# Substitutions in a minibinder against a ZAD domain-containing protein

The target was a ZAD domain-containing protein from Obtectomera.

Target sequence: MTTKKAKGPTFDGGLCRCCGNMKKCRVLNIEYESFGEKEVYSDMIMDCFSLLLSHLDGVPSERLICATCVNRIRDALSFRRQVLRCEEAFLQMKIYDAKADGLFILKYFFWKFN

Starting binder sequence: SLTRQEILQKIVEIRMEMKDHARIYNFVNRLLSEMAAEAAAKGEEGKKEYEKLMALIAAITAFLEQAKARNEQEIKDLEAL

Here is the predicted structure of the unmutated complex.
């Protein structure tokens, strides 16, 4: 028998750190489980924007995110991943068309690392 | 001097860069290895192409190992602050 726990703590009338609205919020830096996947919303923001939100070690009212912004960060991270997959597919076609042109591969590396 | 938040943000930026480097390496290495295997299957006709591809893989690997080492040292330096 398996019971799916779909929610964690919520905070009524909290300030969302992502949109600034007062809403029912979840906590940015704890683990939630959604549809069999584990999510930490501050990690998702970090992955998408390379941004560590301040005051995650502060009082609970300072580390909140509303449901609308949770959905938006899910969408943003999904889109970021989609674009990265598309770029890899495009480069795969260019590499195969060039028949392993070493200058193309080196130029790609220098562009990405500079 | 840098605040604790500024130090942690710099470390996050370096770690995200290292994740991007690893993703790019895995992608390019897989493609180059597949092309090298195809070249090797052509025997003598593919030998020069195989050697070129293996040299590219080695050069990319060396570049990324140096970048990884510099990034790891920078994180250590930031953590010591």
């Amino acid at each position: 028998m398996t019971t799916k726990k779909a929610k964690g703590p919520t905070f009524d009338g909290g300030l969302c750190r992502c949109c600034g609205n007062m809403k029912k919020c979840r906590v940015l830096n704890i683990e939630y489980e959604s549809f069999g996947e584990k999510e930490v919303y501050s990690d998702m923001i970090m992955d998408c924007f390379s941004l560590l939100l301040s005051h995650l070690d502060g009082v609970p009212s300072e580390r909140l995110i509303c449901a609308t912004c949770v959905n938006r960060i899910r969408d943003a991270l999904s889109f970021r991943r989609q674009v990265l997959r598309c770029e890899e597919a495009f480069l795969q076609m260019k590499i195969y068309d060039a028949k392993a042109d070493g200058l193309f591969i080196l130029k790609y590396f220098f562009w990405k690392f500079n | 001097s840098l605040t604790r938040q500024e130090i942690l943000q710099k470390i996050v930026e370096i770690r995200m860069e290292m994740k991007d480097h690893a993703r790019i390496y895995n992608f390019v290495n897989r493609l180059l290895s597949e092309m090298a295997a195809e070249a090797a299957a052509k025997g003598e006709e593919g030998k020069k192409e195989y050697e070129k591809l293996m040299a590219l893989i080695a050069a990319i690997t060396a570049f990324l190992e140096q970048a990884k080492a510099r990034n790891e040292q920078e994180i250590k330096d930031l953590e010591a602050l």

All structures and outcomes here were computed, so statements about binding describe the quality of a predicted interface and rest on no experiment.

1. The first step made the substitution Glu49Trp in helix 2 of the starting binder, which served as the parent sequence. The glutamate only grazed the target's Lys99 and Ala100. Predicted binding was much weaker, and the parent was kept. The variant could not be placed on the target with confidence, and the glutamate's faint contacts did not explain so large a loss.

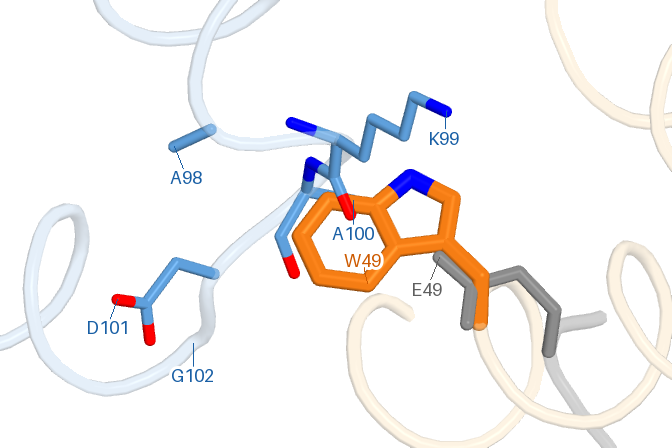
Glu49Trp laid onto the parent's pose, with the old side chain in gray, the new one in orange and target residues Ala98 to Gly102 in blue. These views use one predicted model apiece and draw its polar contacts as dashes; some don't hold up in repeat predictions, and the text doesn't count them.

2. In helix 1, Gln9Ser shortened a side chain that hydrogen-bonded to the target backbone at Ser50 and Leu52 and lay against Leu51. The substitution was expected to reduce affinity sharply and was dropped. No reliable binding arrangement emerged. Serine can form hydrogen bonds, but it was probably too short to bridge the backbone groups that glutamine's amide had reached.

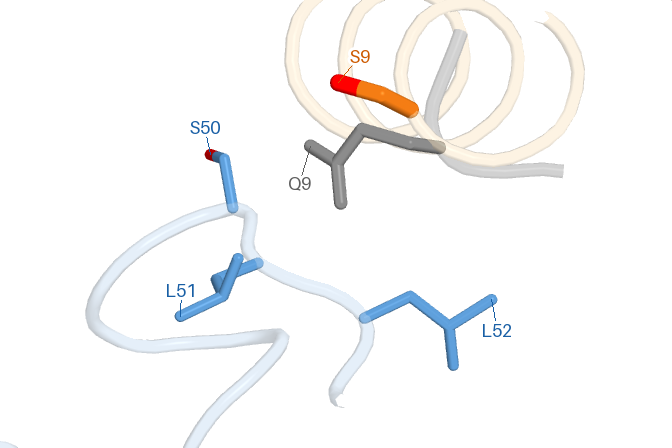
Gln9Ser superimposed on the parent's pose, beside target residues Ser50, Leu51 and Leu52.

3. Glu49Tyr put a phenol ring in place of the binder glutamate that skimmed the target's Lys99 and Ala100. This variant came out far behind the parent sequence in the prediction. Its position on the target was uncertain, as with tryptophan. Both substitutions added an aromatic ring and removed a negative charge, so either change could have been responsible.

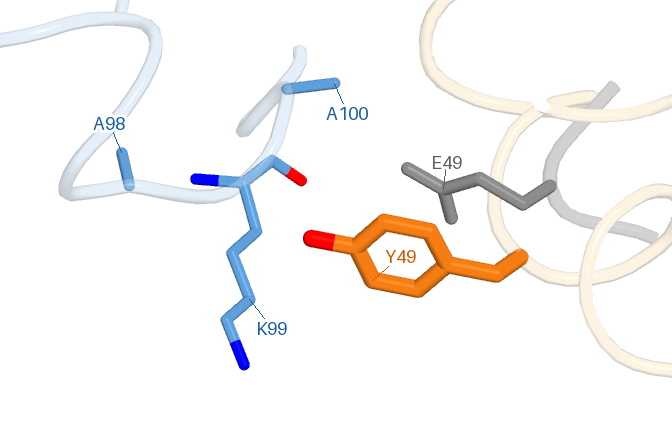
Glu49Tyr laid onto the parent's pose, near target residues Ala98, Lys99 and Ala100.

4. Leu8Glu introduced a charge into helix 1, where the leucine rested against the target's Leu52. It was predicted to destabilize the complex severely, and leucine stayed. The variant had no trustworthy docked structure. A likely reason was that two leucines can shield each other from water, whereas a carboxylate is costly to bury against hydrocarbon.

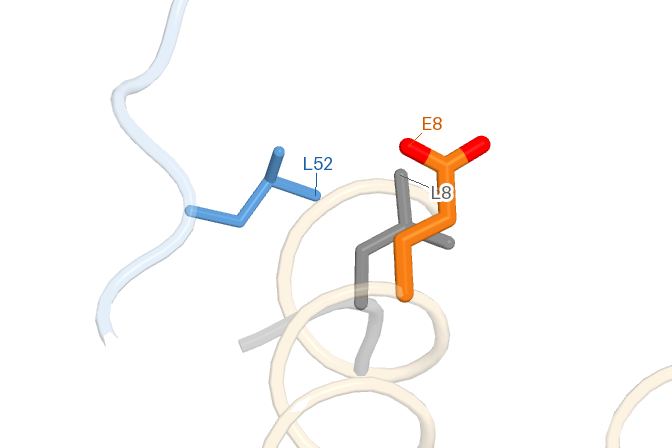
Leu8Glu shown with the target's Leu52.

5. Gln9Leu exchanged the binder amide that bonded to the backbone of target Ser50 and Leu52 for a nonpolar group of similar size. Predicted binding was far weaker, so the parent sequence stood. No dependable complex was obtained. Serine had offered polarity without reach and leucine bulk without hydrogen bonding, which suggested that this position needed both length and a polar tip.

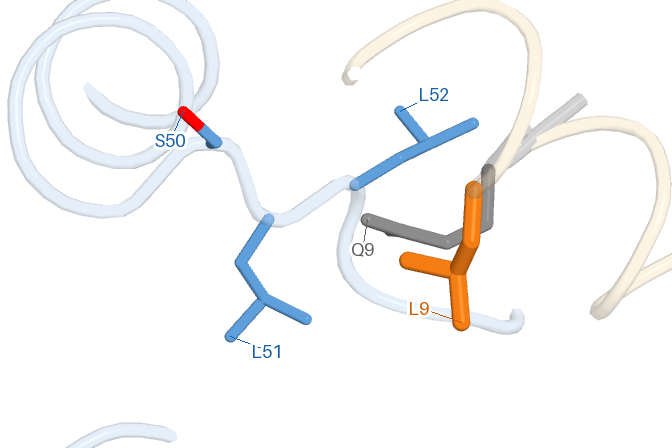
Gln9Leu overlaid on the parent's pose, with target residues Ser50 to Leu52.

6. Farther along helix 1, Glu34Leu replaced a glutamate that hydrogen-bonded to the target's Tyr96. The variant came out behind in the prediction and was set aside. Leu34 leaned on target Gln92, while binder Phe27 gained a contact with Phe109 and binder Arg30 a salt bridge to Glu88. However, the binder's Ile24 lost target Lys112, and its Met35 lost Tyr96. The looser hold on Tyr96 may have outweighed the gains.

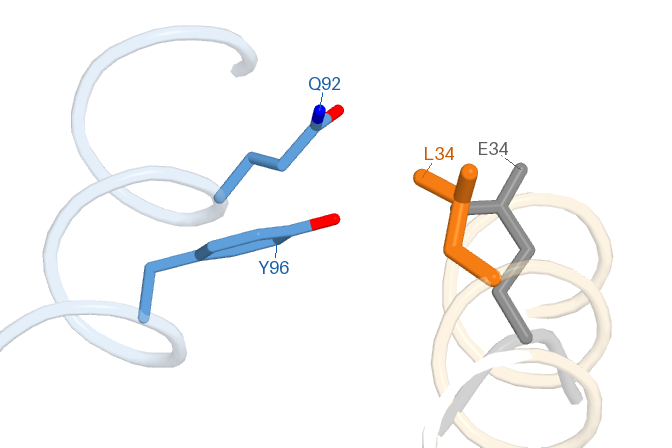
Glu34Leu with target residues Gln92 and Tyr96.

7. Ile60Glu placed an acid in helix 2, where isoleucine touched the target's Phe109. Predicted binding was essentially unchanged, and the parent was retained. Glu60 still met Phe109, although binder Met35 lost contact with target Ile95 and Tyr96. The glutamate's methylene groups may have supplied the packing while its charge stayed in water.

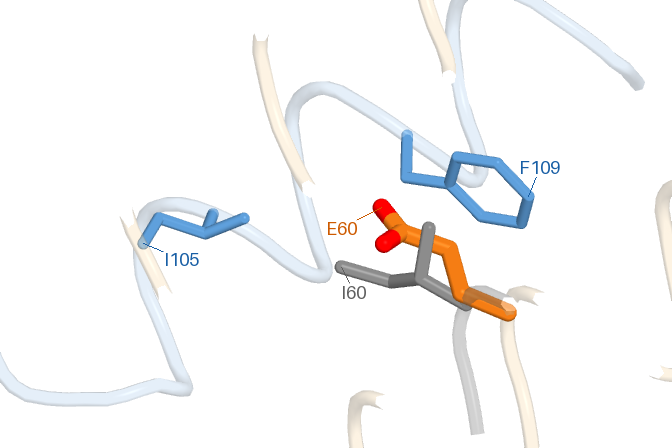
Ile60Glu with target residues Ile105 and Phe109.

8. Phe27Gly removed a helix 1 ring that lay against the target's Glu88 and Leu91. A large drop in affinity was predicted, and the substitution was discarded. The binder no longer had a well-defined placement. Glycine presumably left a gap in the interface, and its flexibility may also have weakened the helix.

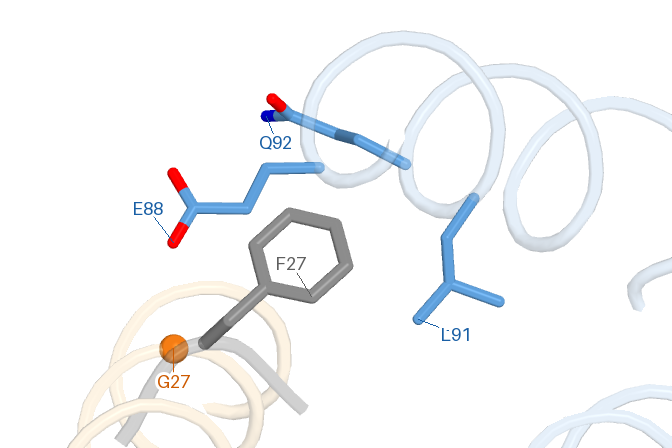
Phe27Gly with target residues Glu88, Leu91 and Gln92.

9. Glu49Leu brought an aliphatic side chain to the binder position at the fringe of target Lys99 and Ala100. It was predicted to destabilize the complex greatly, and glutamate remained. Again there was no credible bound structure. Since leucine fared like tryptophan and tyrosine, aromatic bulk alone was an unlikely cause. Losing a negative charge near Lys99, or adding hydrophobic surface, would fit all three, though the contacts established neither.

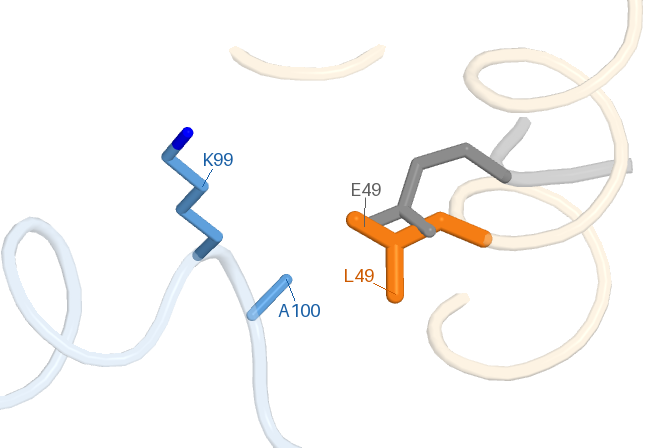
Glu49Leu laid onto the parent's pose, next to target residues Lys99 and Ala100.

10. Phe27Tyr added a hydroxyl to the binder ring that contacted target Glu88 and Leu91. The prediction put this variant far behind the parent sequence, with no convincing placement on the target. The hydroxyl may have lacked room or a hydrogen-bonding partner. Together with the glycine result, this suggested a site closely fitted to phenylalanine.

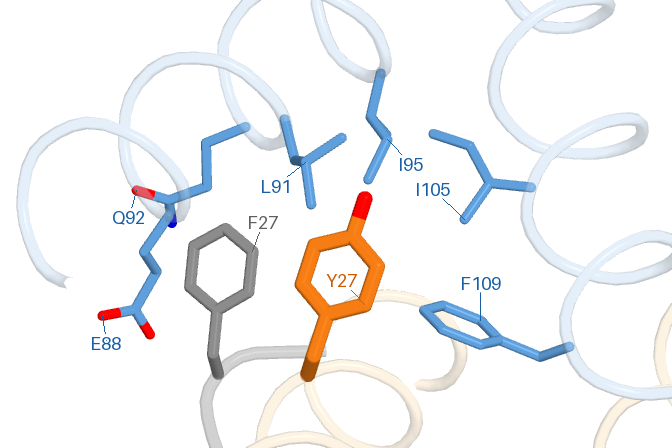
Phe27Tyr among target residues Glu88, Leu91, Gln92, Ile95, Ile105 and Phe109.

11. Val28Phe enlarged a helix 1 residue that touched the target's Phe109. The substitution was expected to enhance affinity, and it entered the parent sequence. Phe28 reached both Leu106 and Phe109 of the target. Binder Leu53 gained target Leu103 and Leu106, and binder Glu34 hydrogen-bonded to Gln92, while the binder's Gln9 lost Leu51 and its Ile24 lost Phe109 and Lys112. The ring probably covered the hydrophobic face of this target helix more fully than valine could.

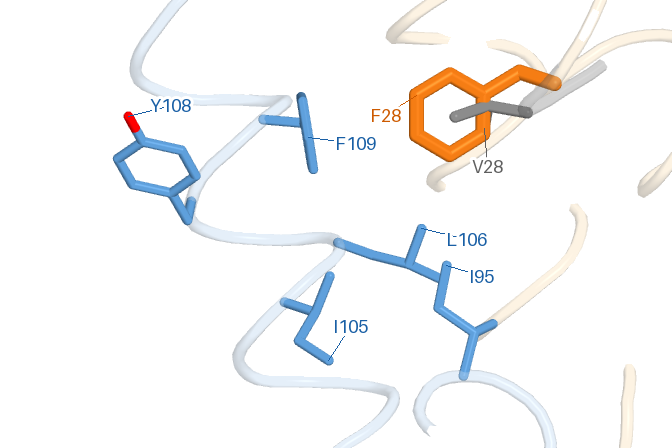
Val28Phe with target residues Ile95, Ile105, Leu106, Tyr108 and Phe109.

12. On the new parent, Gln5Tyr altered a helix 1 residue that hydrogen-bonded to the backbone of target Leu52 and touched Ser54. The two sequences came out about level in the prediction, so glutamine was kept. Tyr5 preserved both interactions and also lay against Leu52, and the backbone of binder Met35 bonded to target Tyr96. Yet binder Leu8 lost Leu52 and binder Val12 lost Ser50, so gains and losses may have cancelled.

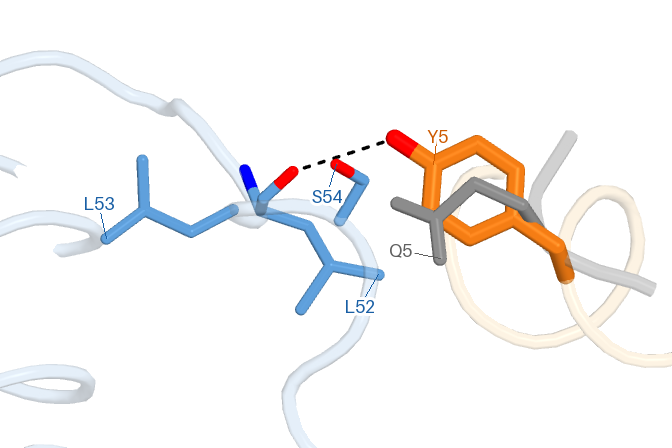
Gln5Tyr with target residues Leu52, Leu53 and Ser54.

13. In helix 2, Leu64Tyr replaced a leucine that sat against the target's Phe113. Predicted binding was stronger, and Tyr64 was carried forward with Phe28. The tyrosine kept the same partner, but the binder shifted on the target. Its His21 gained a hydrogen bond to the Lys112 backbone, and its Ile24 recovered Phe109 and Lys112. Binder Phe28, Glu34 and Leu53 gave up their links to target Leu106, Gln92 and Leu103, respectively. Pairing two aromatic rings may have seated the end of the target helix better.

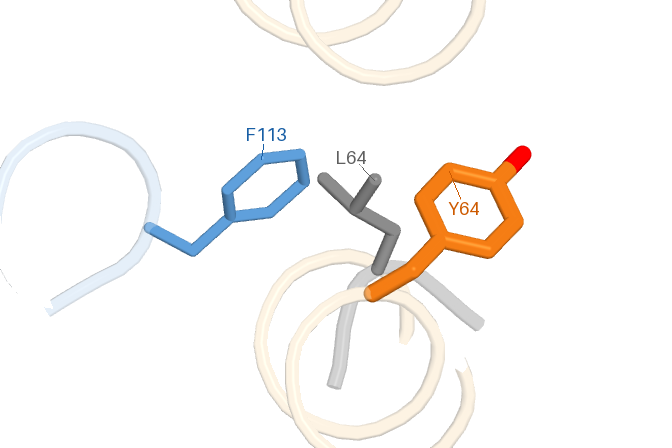
Leu64Tyr beside the target's Phe113.

14. Phe28His changed a binder ring that by then nestled among target Ile95, Ile105, Tyr108 and Phe109. Expected affinity stayed about the same, and the parent kept phenylalanine. His28 held only Tyr108 and Phe109, while binder Asp20 gained a salt bridge to target Lys112. A smaller, more polar ring seemed adequate, perhaps because the new ion pair offset the lost packing.

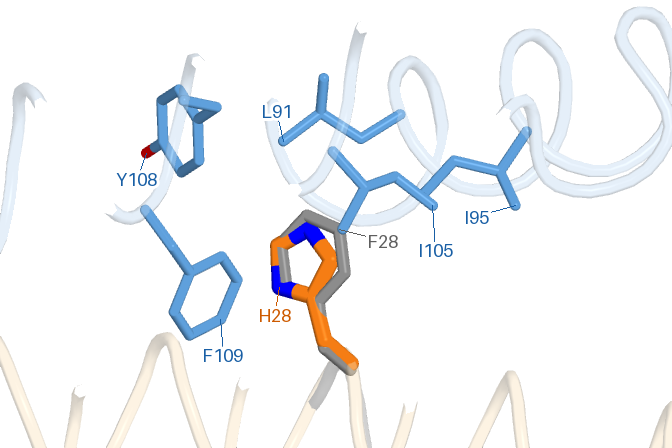
Phe28His with target residues Leu91, Ile95, Ile105, Tyr108 and Phe109.

15. The next step, Phe63Leu, took away a helix 2 ring that contacted the target's Phe109, Phe110 and Phe113. It was predicted neither to stabilize nor to destabilize the complex appreciably, and was not adopted. Leu63 made only glancing contact with target Leu106, Phe109 and Phe113. The thinner packing did not account for the even result, which hinted that this ring contributed less than its contacts implied.

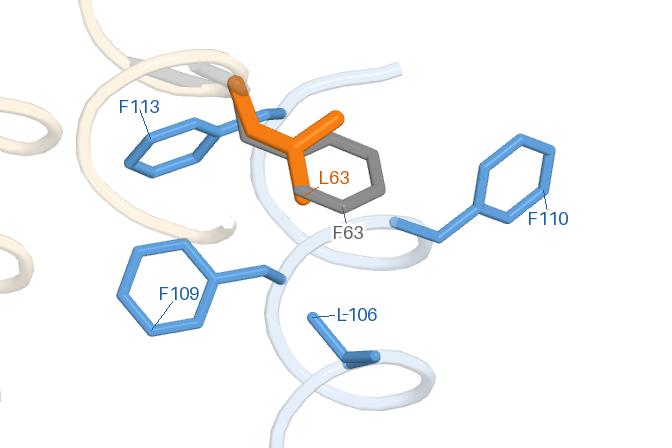
Phe63Leu with target residues Leu106, Phe109, Phe110 and Phe113.

16. Lys52Asn shortened a helix 2 side chain that hydrogen-bonded to the backbone of target Lys99. Predicted binding held steady, and the parent sequence was left as it was. Asn52 had no lasting contact with the target, while binder Leu56 picked up Ile105. The lysine's bond was probably worth little, as is common where water competes for the same groups.

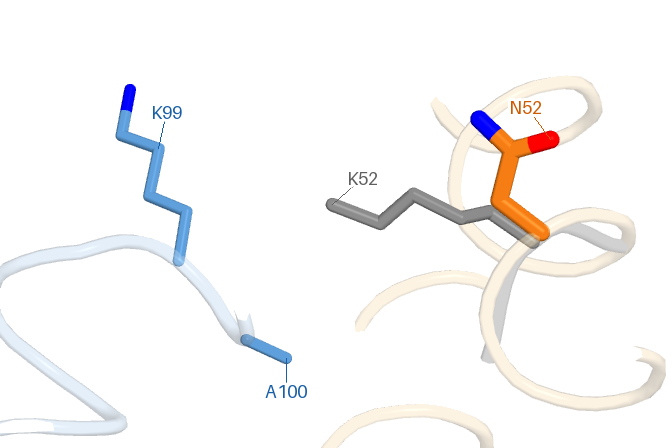
Lys52Asn near target residues Lys99 and Ala100.

17. In helix 1, Arg23His replaced an arginine that lay along target Leu84 and formed a salt bridge with Glu88. This was expected to reduce affinity, so arginine stayed. His23 touched Glu88 and hydrogen-bonded to it, but no longer reached Leu84. Binder Met35 gained target Ile95, and binder Ile24 lost Phe109. Being shorter and mostly neutral, histidine apparently could not match arginine's combination of reach and charge.

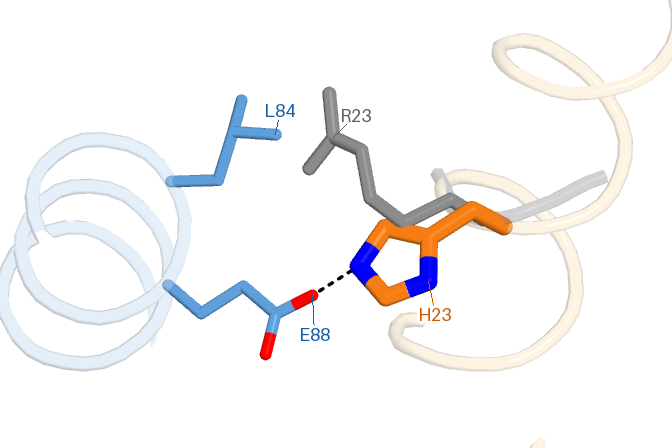
Arg23His with target residues Leu84 and Glu88.

18. Phe63Met put a flexible thioether in place of the binder ring that met target Phe109, Phe110 and Phe113. The prediction was roughly a tie, and phenylalanine was retained. Met63 kept Phe109 and Phe110 but not Phe113. Taken with the leucine result, this suggested that several hydrophobic shapes could serve here.

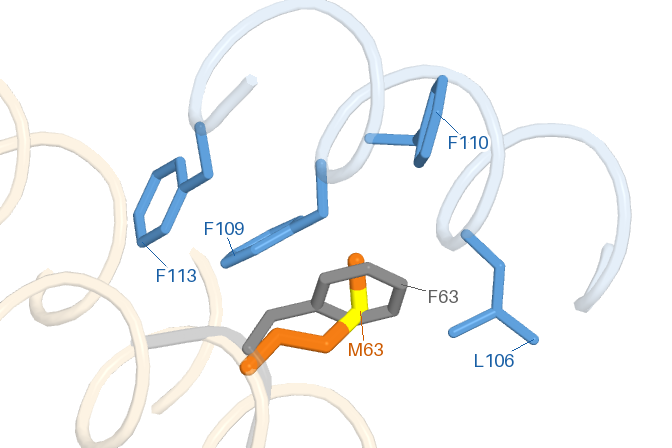
Phe63Met among target residues Leu106, Phe109, Phe110 and Phe113.

19. Met35Lys introduced a positive charge into helix 1, where methionine rested on the target's Tyr96 and Ala100. Predicted binding was weaker, and the substitution was not kept. Lys35 touched target Ile95 instead. Binder Gln9 and Leu56 gained target Leu51 and Ile105, respectively, but Tyr96 lost both its packing with binder Leu31 and its hydrogen bond with binder Glu38. The charge probably suited this largely nonpolar patch poorly and disturbed the contacts around the tyrosine.

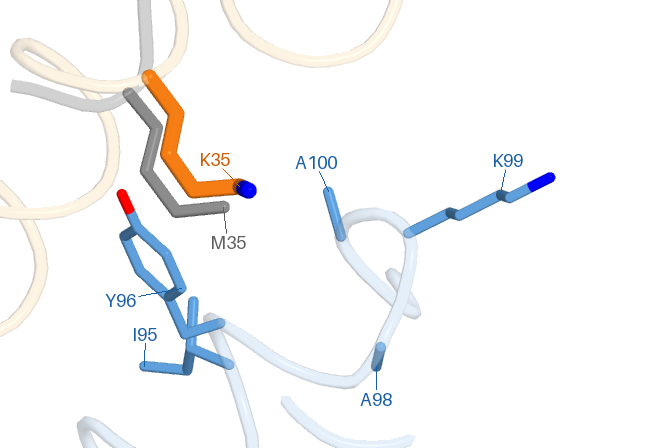
Met35Lys with target residues Ile95, Tyr96, Ala98, Lys99 and Ala100.

The best design overall carried Val28Phe and Leu64Tyr. It came out far ahead of the starting binder in the prediction, and its interface was modelled with confidence.

Final binder sequence: SLTRQEILQKIVEIRMEMKDHARIYNFFNRLLSEMAAEAAAKGEEGKKEYEKLMALIAAITAFYEQAKARNEQEIKDLEAL

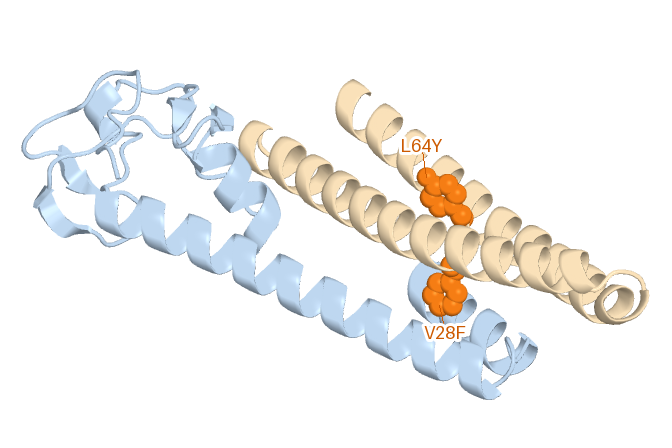
The whole final complex, with the target in pale blue, the binder in pale orange and the side chains that differ from the start as orange spheres.

The predictions favored a binder that covered the target's hydrophobic helical surface from Leu91 to Phe113 with well-fitted rings. On the binder, that meant phenylalanine at position 27, a ring at 28, where histidine did about as well as phenylalanine, and tyrosine at 64. Binder Ile24, Leu31, Met35 and Leu56 supplied the surrounding nonpolar contacts.

At the target's loop from Ser50 to Ser54, the predictions favored a hydrophobic residue at binder position 8 and glutamine at 9, long and polar enough to bond to the backbone. At binder position 23 they favored a long, positive side chain that spanned target Leu84 and Glu88. Binder positions 5, 52, 60 and 63 tolerated the alternatives tried, with no predicted gain.

The binder changes to avoid, by these predictions, were an acid at 8, serine or leucine at 9, histidine at 23, glycine or tyrosine at 27, and substitutions that loosened the hold on target Tyr96, as leucine at 34 and lysine at 35 did. Large hydrophobic replacements for binder Glu49 were also strongly disfavored, even though that residue had scarcely met the target in the starting model.